A tryptophan, with its broad aromatic ring, was the landmark of this site on NADH-quinone oxidoreductase from Bacillales. It sat on a helix, alongside a strand and a stretch of loop.

Target sequence: MSEKPSKPKEPSPKQPTLDALVALLKTEVAADAVEEAVINEENGHLPTITVKNEHWLACARLLRYHPEWSCEYLRNLAGVDHETHLEVVYYLINLCTKAEAAVHVRTDRDQPSIASVTPIWPAANWCEREVYDLLGIAFPGHPDLRRIMMPDDWVGHPLRKDYEPLDSEV

The 80-residue minibinder started as: SMIERLKRFLRFARRRYYVEFLNDDDEDLDLSDDDDDGEVKVRLRDKDPGPVVRLTLEITLLKIDGKWFIIVTSRQEPVN

All structures and outcomes here were computed predictions, with no affinity measurements behind them. Each design was compared with the parent sequence, meaning the best one so far.

## Design 1: Position 5

The first edit was arginine 5 to leucine, in the binder's helix. The starting binder had no reliable placement on the target, so its contacts were unknown. The edit was predicted to be neutral and was dropped. Placement remained uncertain.

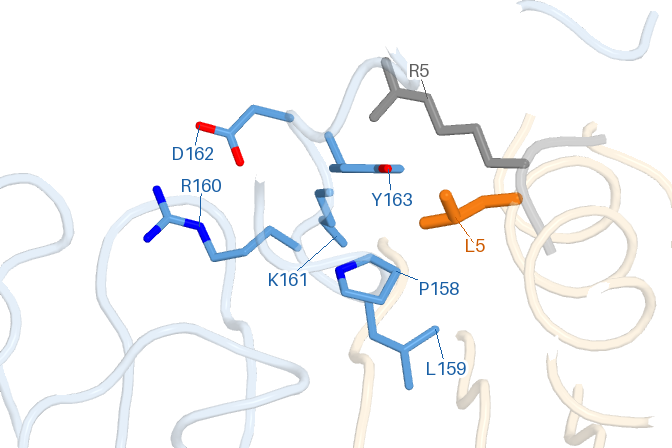
Arginine 5 (old, gray) to leucine (new, orange), with target residues including Arg160 and Tyr163 in blue. Each close-up shows one of several predicted models, with close polar atoms joined by dashes; the text counts only contacts that most of the models share.

## Design 2: Positions 67 and 73

Lysine 67 to histidine and threonine 73 to glutamine altered the fourth strand. Predicted affinity held steady, and the parent sequence stayed. Gln73 rested against target Ala78, while His67 only grazed Glu83.

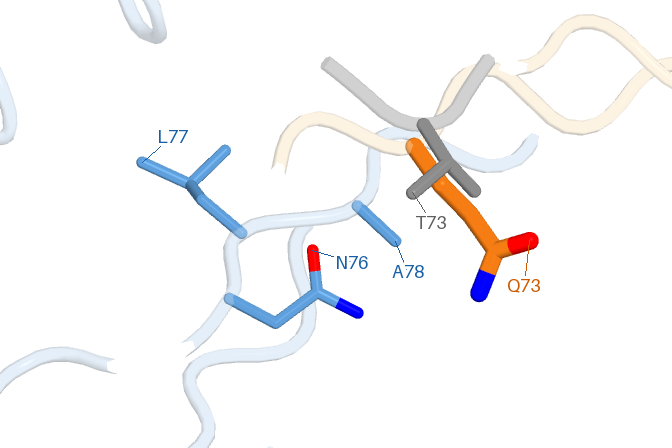
Threonine 73 to glutamine, with target Asn76, Leu77 and Ala78.

## Design 3: Position 69

Phenylalanine 69 to tyrosine added a hydroxyl on the same strand. This was predicted to be neutral and was not kept. Tyr69 brushed target Asp81 and His82, perhaps too lightly to matter.

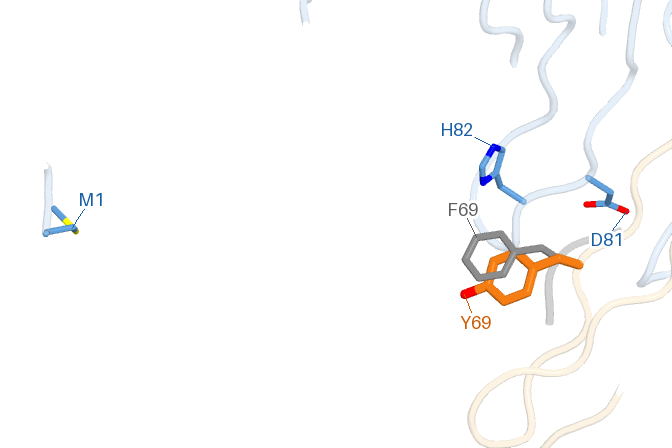
Phenylalanine 69 to tyrosine, with target Asp81 and His82.

## Design 4: Positions 72 and 74

Valine 72 to tyrosine and serine 74 to tryptophan put large rings on the fourth strand. Predicted affinity fell, and both were discarded. Crowding was a possible cause, but there was no dependable pose to check.

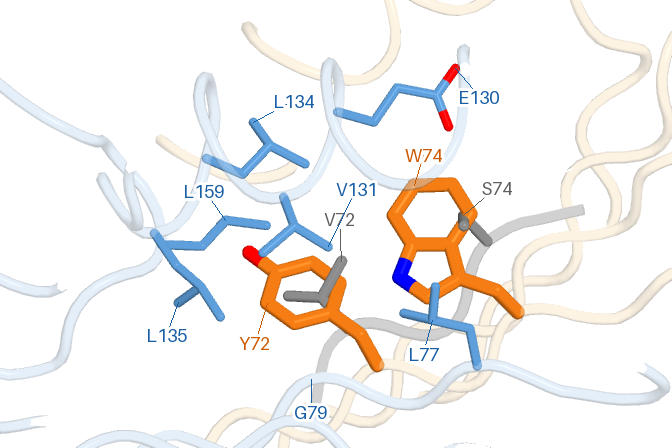
Valine 72 to tyrosine and serine 74 to tryptophan, with target Leu77, Glu130 and Leu134.

## Design 5: Positions 55 and 65

Leucine 55 to arginine, on the third strand, came with aspartate 65 to asparagine, in a loop. The pair was predicted to be beneficial and entered the parent sequence. The binder now had a defined pose, with Arg55 against target Trp126 and Asn65 making no lasting contact. Arginine's flat, charged tip may have suited the aromatic ring, though neither edit was tested alone.

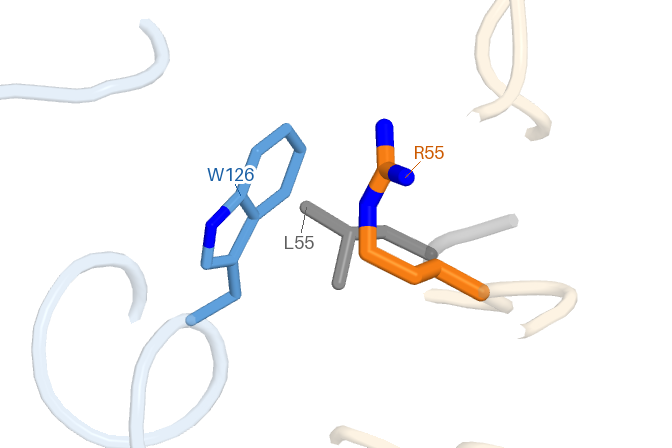
Leucine 55 to arginine beside target Trp126, with the old binder laid onto the new pose.

## Design 6: Positions 8, 12, 70 and 74

The helix received arginine 8 to leucine and phenylalanine 12 to valine, and the fourth strand isoleucine 70 to proline and serine 74 to alanine. Arg8 had skimmed the target's tail, and Phe12 had covered its Met150, Pro151 and Trp154. Ile70 and Ser74 had paired backbones with target Asp81 and Leu77, and Ser74 had also hydrogen-bonded to Glu130.

Predicted affinity rose, and all four were kept. Leu8 met target Pro165, Val12 retained Met150 and Trp154, and both backbone bonds survived. The bond to Glu130 disappeared, as did binder Phe9's contact with Leu159. The helix may have fitted the nonpolar loop better, but no single edit could be credited.

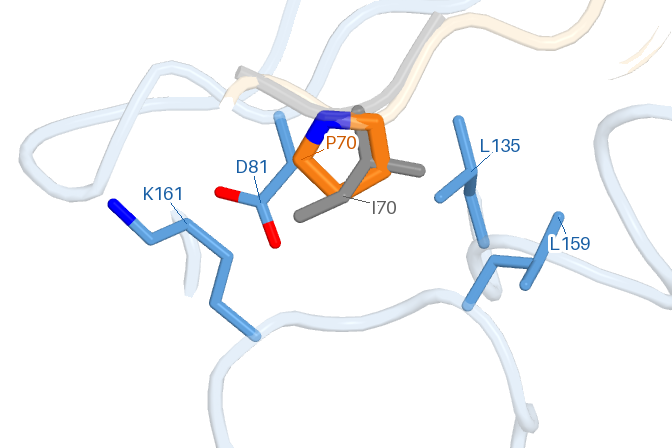
Isoleucine 70 to proline, with target Asp81, Leu159 and Lys161.

## Design 7: Positions 9, 16, 57 and 70

This design combined phenylalanine 9 to methionine, arginine 16 to lysine, leucine 57 to alanine and proline 70 to threonine. In the helix, Phe9 had touched target Leu134, Met149 and Met150, and Arg16 had bonded to the Ile148 backbone. On the strands, Leu57 had met target Glu130 and Met149, and Pro70 had met Asp81, Leu159 and Lys161.

The set was predicted to be deleterious and was dropped. Met9 traded target Met149 for Pro158 and Leu159, Lys16 and Ala57 made only faint contacts, and Thr70 kept its backbone bond but packed against just Leu159. Looser packing overall was a plausible cause.

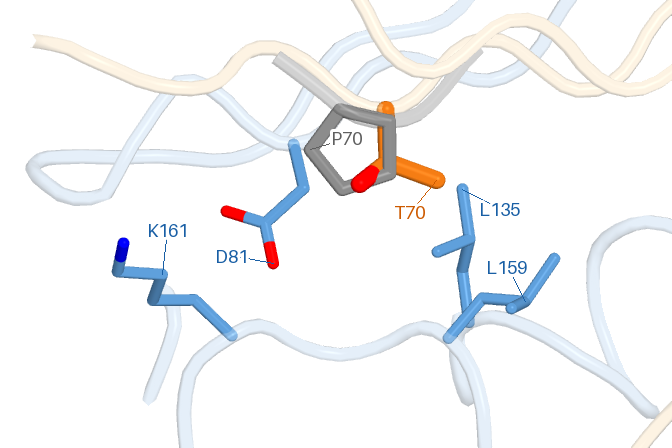
Proline 70 to threonine, with target Asp81, Leu159 and Lys161.

## Design 8: Position 9

Phenylalanine 9 to leucine replaced the ring facing target Leu134, Met149 and Met150. Predicted affinity rose, giving a new parent sequence. Leu9 held those partners and added Leu159. Binder Ala13 and Arg16 settled against target Met149 and Ile148, and binder Tyr17 hydrogen-bonded to Glu130. The smaller, branched side chain probably let the helix sit more snugly.

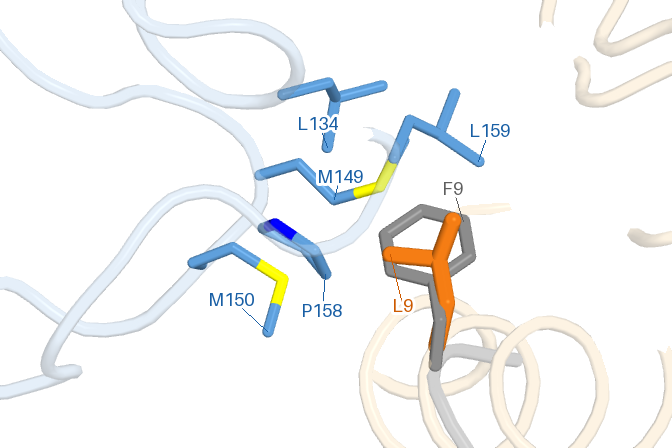
Phenylalanine 9 to leucine, with target Leu134, Met149, Met150 and Leu159.

## Design 9: Positions 8 and 9

Leucine 8 to arginine and leucine 9 to phenylalanine restored two starting residues. Leu8 had by now been lying against target Trp154, and Leu9 in the patch around Leu134. The pair was predicted to be deleterious and was discarded. Arg8 met target Pro165, while the contacts gained in the previous design vanished, pointing to phenylalanine as the likely cause.

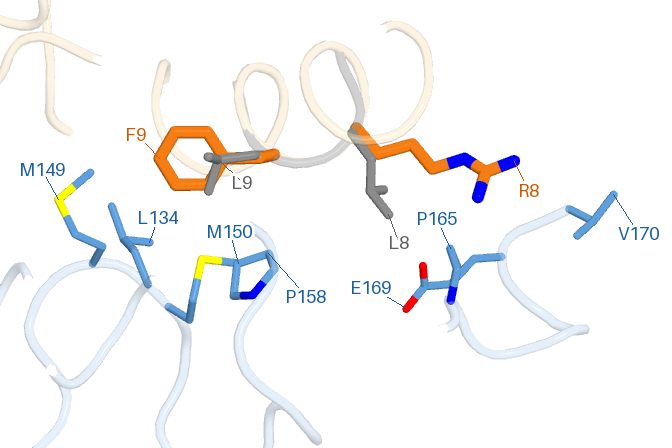
Leucine 8 to arginine and leucine 9 to phenylalanine, with target Leu134, Met149, Met150 and Pro165.

## Design 10: Positions 8 and 56

Leucine 8 to arginine returned with threonine 56 to isoleucine, on the third strand. Leu8 had contacted target Trp154, and Thr56 had grazed Trp126. Predicted affinity was about unchanged, so neither was kept. Arg8 skimmed target Glu169 and Val170, and Ile56 found no steady partner. Contact between position 8 and Trp154 seemed dispensable.

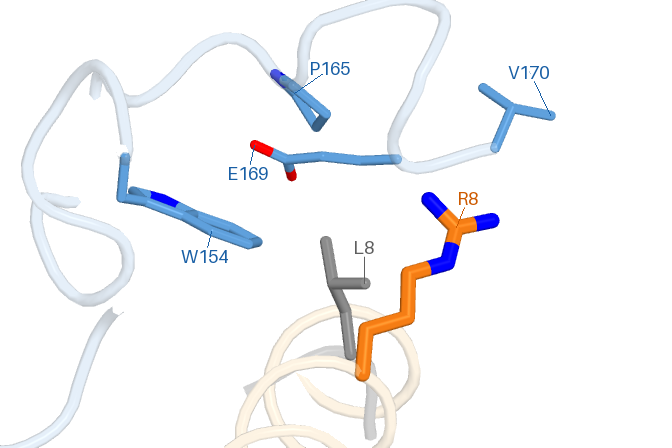
Leucine 8 to arginine, with target Trp154, Glu169 and Val170.

## Design 11: Positions 5 and 56

Arginine 5 to phenylalanine accompanied threonine 56 to valine. Thr56 had hardly reached the target, whereas Arg5 had hydrogen-bonded to the backbones of its Arg160, Lys161 and Tyr163. Predicted affinity fell sharply, and the parent sequence stood. The binder could no longer be placed reliably. Phenylalanine cannot donate hydrogen bonds from its side chain, making it the likelier culprit, although it was not isolated.

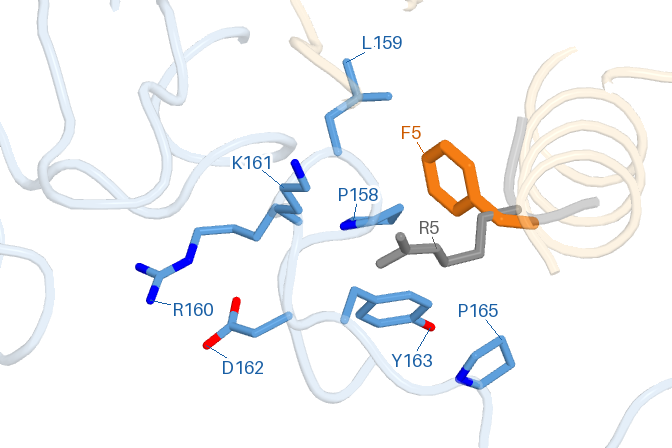
Arginine 5 to phenylalanine, with target Arg160, Lys161 and Tyr163.

## Design 12: Positions 16, 57, 68 and 70

The edits were arginine 16 to isoleucine, leucine 57 to glutamate, tryptophan 68 to tyrosine and proline 70 to threonine. Arg16 had touched target Ile148, and Leu57 Glu130. On the fourth strand, Trp68's backbone had bonded to target Lys161, and Pro70's to Asp81.

The combination was predicted to be strongly deleterious and was dropped. No trustworthy pose remained. Glu57 may have repelled target Glu130, but the four effects could not be separated.

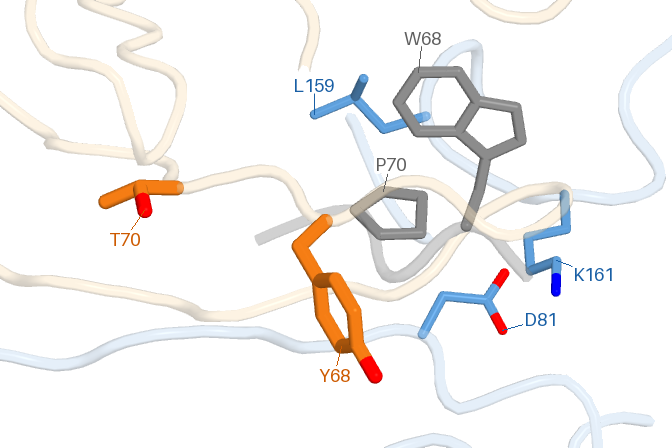
Proline 70 to threonine and tryptophan 68 to tyrosine, laid onto the earlier pose, with target Asp81, Leu159 and Lys161.

## Design 13: Positions 55 and 72

Arginine 55 to phenylalanine changed the partner of target Trp126, and valine 72 to serine that of target Leu134 and Leu135. Predicted affinity fell steeply, and both were discarded. Phe55 still met Trp126. Ser72 kept its backbone bond to target Gly79 but left the leucines and bonded to Glu130, which lost its bond to binder Tyr17. Uncovering the leucines probably hurt, as may the loss of arginine's charge.

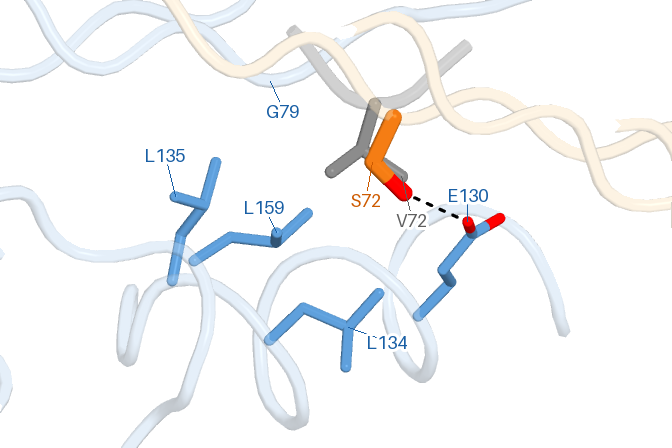
Valine 72 to serine, with target Gly79, Glu130, Leu134 and Leu135.

## Design 14: Positions 2 and 71

Methionine 2 to tryptophan, in the helix, came with isoleucine 71 to leucine, on the fourth strand. The old residues had rested on target Lys161 and Val80, respectively. The pair was predicted to be deleterious and was not kept. The pose shifted, taking Trp2 to target Pro151 and Trp154, and Leu71 to Pro165 and Leu166. A new salt bridge from binder Arg55 to Glu130 apparently failed to offset packing lost at binder positions 5, 8 and 9.

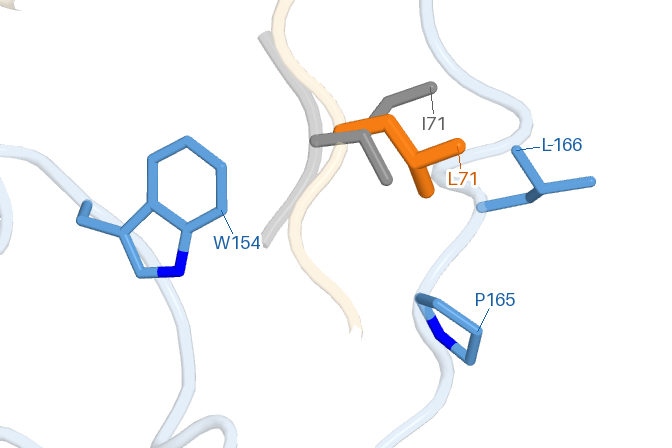
Isoleucine 71 to leucine near target Trp154, Pro165 and Leu166, with the old binder laid onto the new pose.

## Design 15: Positions 16 and 57

Arginine 16 to lysine and leucine 57 to valine trimmed the residues against target Ile148 and Glu130. Predicted affinity rose, and both were carried forward. Lys16 bonded to the Ile148 backbone, and Val57 touched both Glu130 and Met149, although binder Leu9 lost Met149 and Met150. Valine favors strands and may have filled space that alanine had left empty, but the gain belonged to the pair.

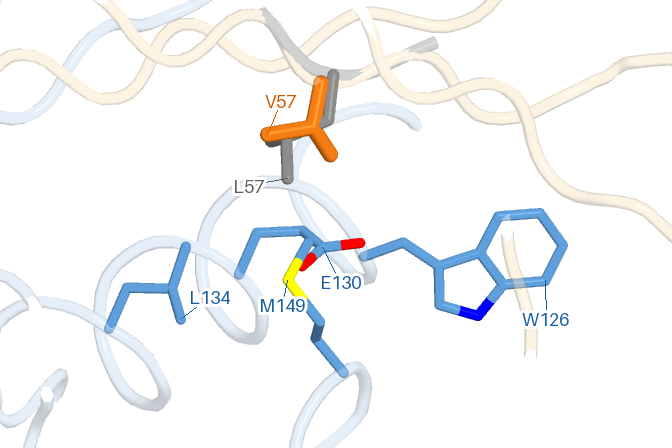
Leucine 57 to valine, with target Trp126, Glu130 and Met149.

## Design 16: Positions 26 and 50

Aspartate 26 to asparagine and glycine 50 to proline changed loop residues with no stable hold on the target. They were predicted to be beneficial and were kept. Neither new residue made steady contact. Elsewhere, binder Arg75 met the target's own Arg75, while binder Ala74 and Gln76 lost contacts with Glu130 and Ala123. The contacts did not explain the gain, though proline may have stiffened its loop.

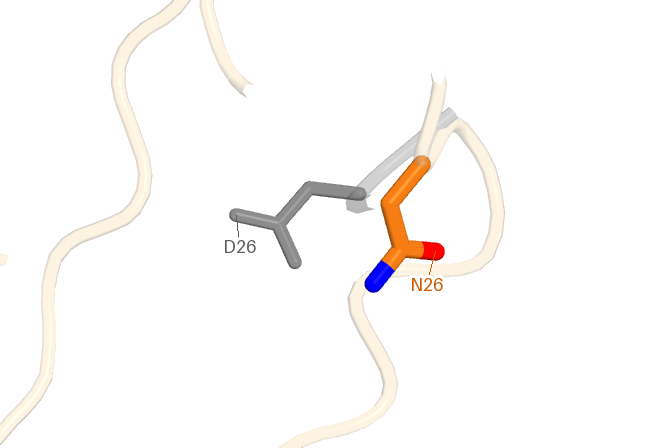
Aspartate 26 to asparagine, with no target residue close enough to draw.

## What the predictions favored

Design 16 was the best overall, with predicted affinity far above the start and a confidently modelled interface.

Final sequence: SMIERLKLLLRVARRKYYVEFLNDDNEDLDLSDDDDDGEVKVRLRDKDPPPVVRRTVEITLLKINGKWFPIVTARQEPVN

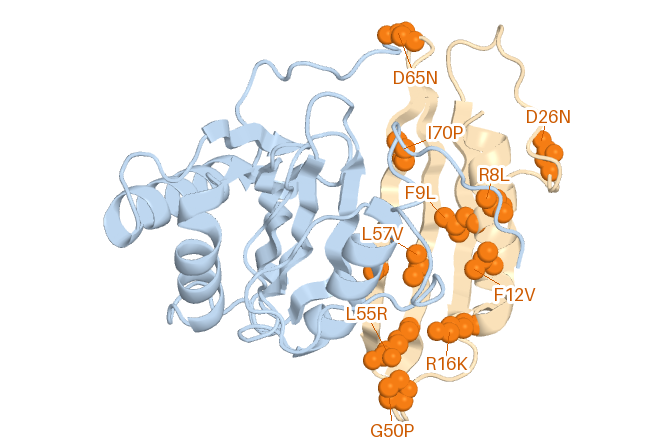
The final complex, with the target pale blue, the binder pale orange and side chains changed from the start as orange spheres.

The predictions favored a binder strand pairing its backbone with target Asp81, Gly79 and Leu77 through compact, nonpolar Pro70, Val72 and Ala74, with Val72 also covering Leu134 and Leu135. On the binder's helix, they favored arginine at 5 to hydrogen-bond to the target's loop backbone, and leucine over phenylalanine at 9, the only gain traced to a single edit. The best design also set Val12 against target Met150 and Trp154, Lys16 at the Ile148 backbone, Tyr17 at Glu130, Arg55 on Trp126 and Val57 by Met149.

The changes to avoid were inferred from combined edits and so were less certain. They were aromatic rings at binder positions 2, 5, 55, 72 and 74, serine at 72, threonine at 70, and alanine or glutamate at 57.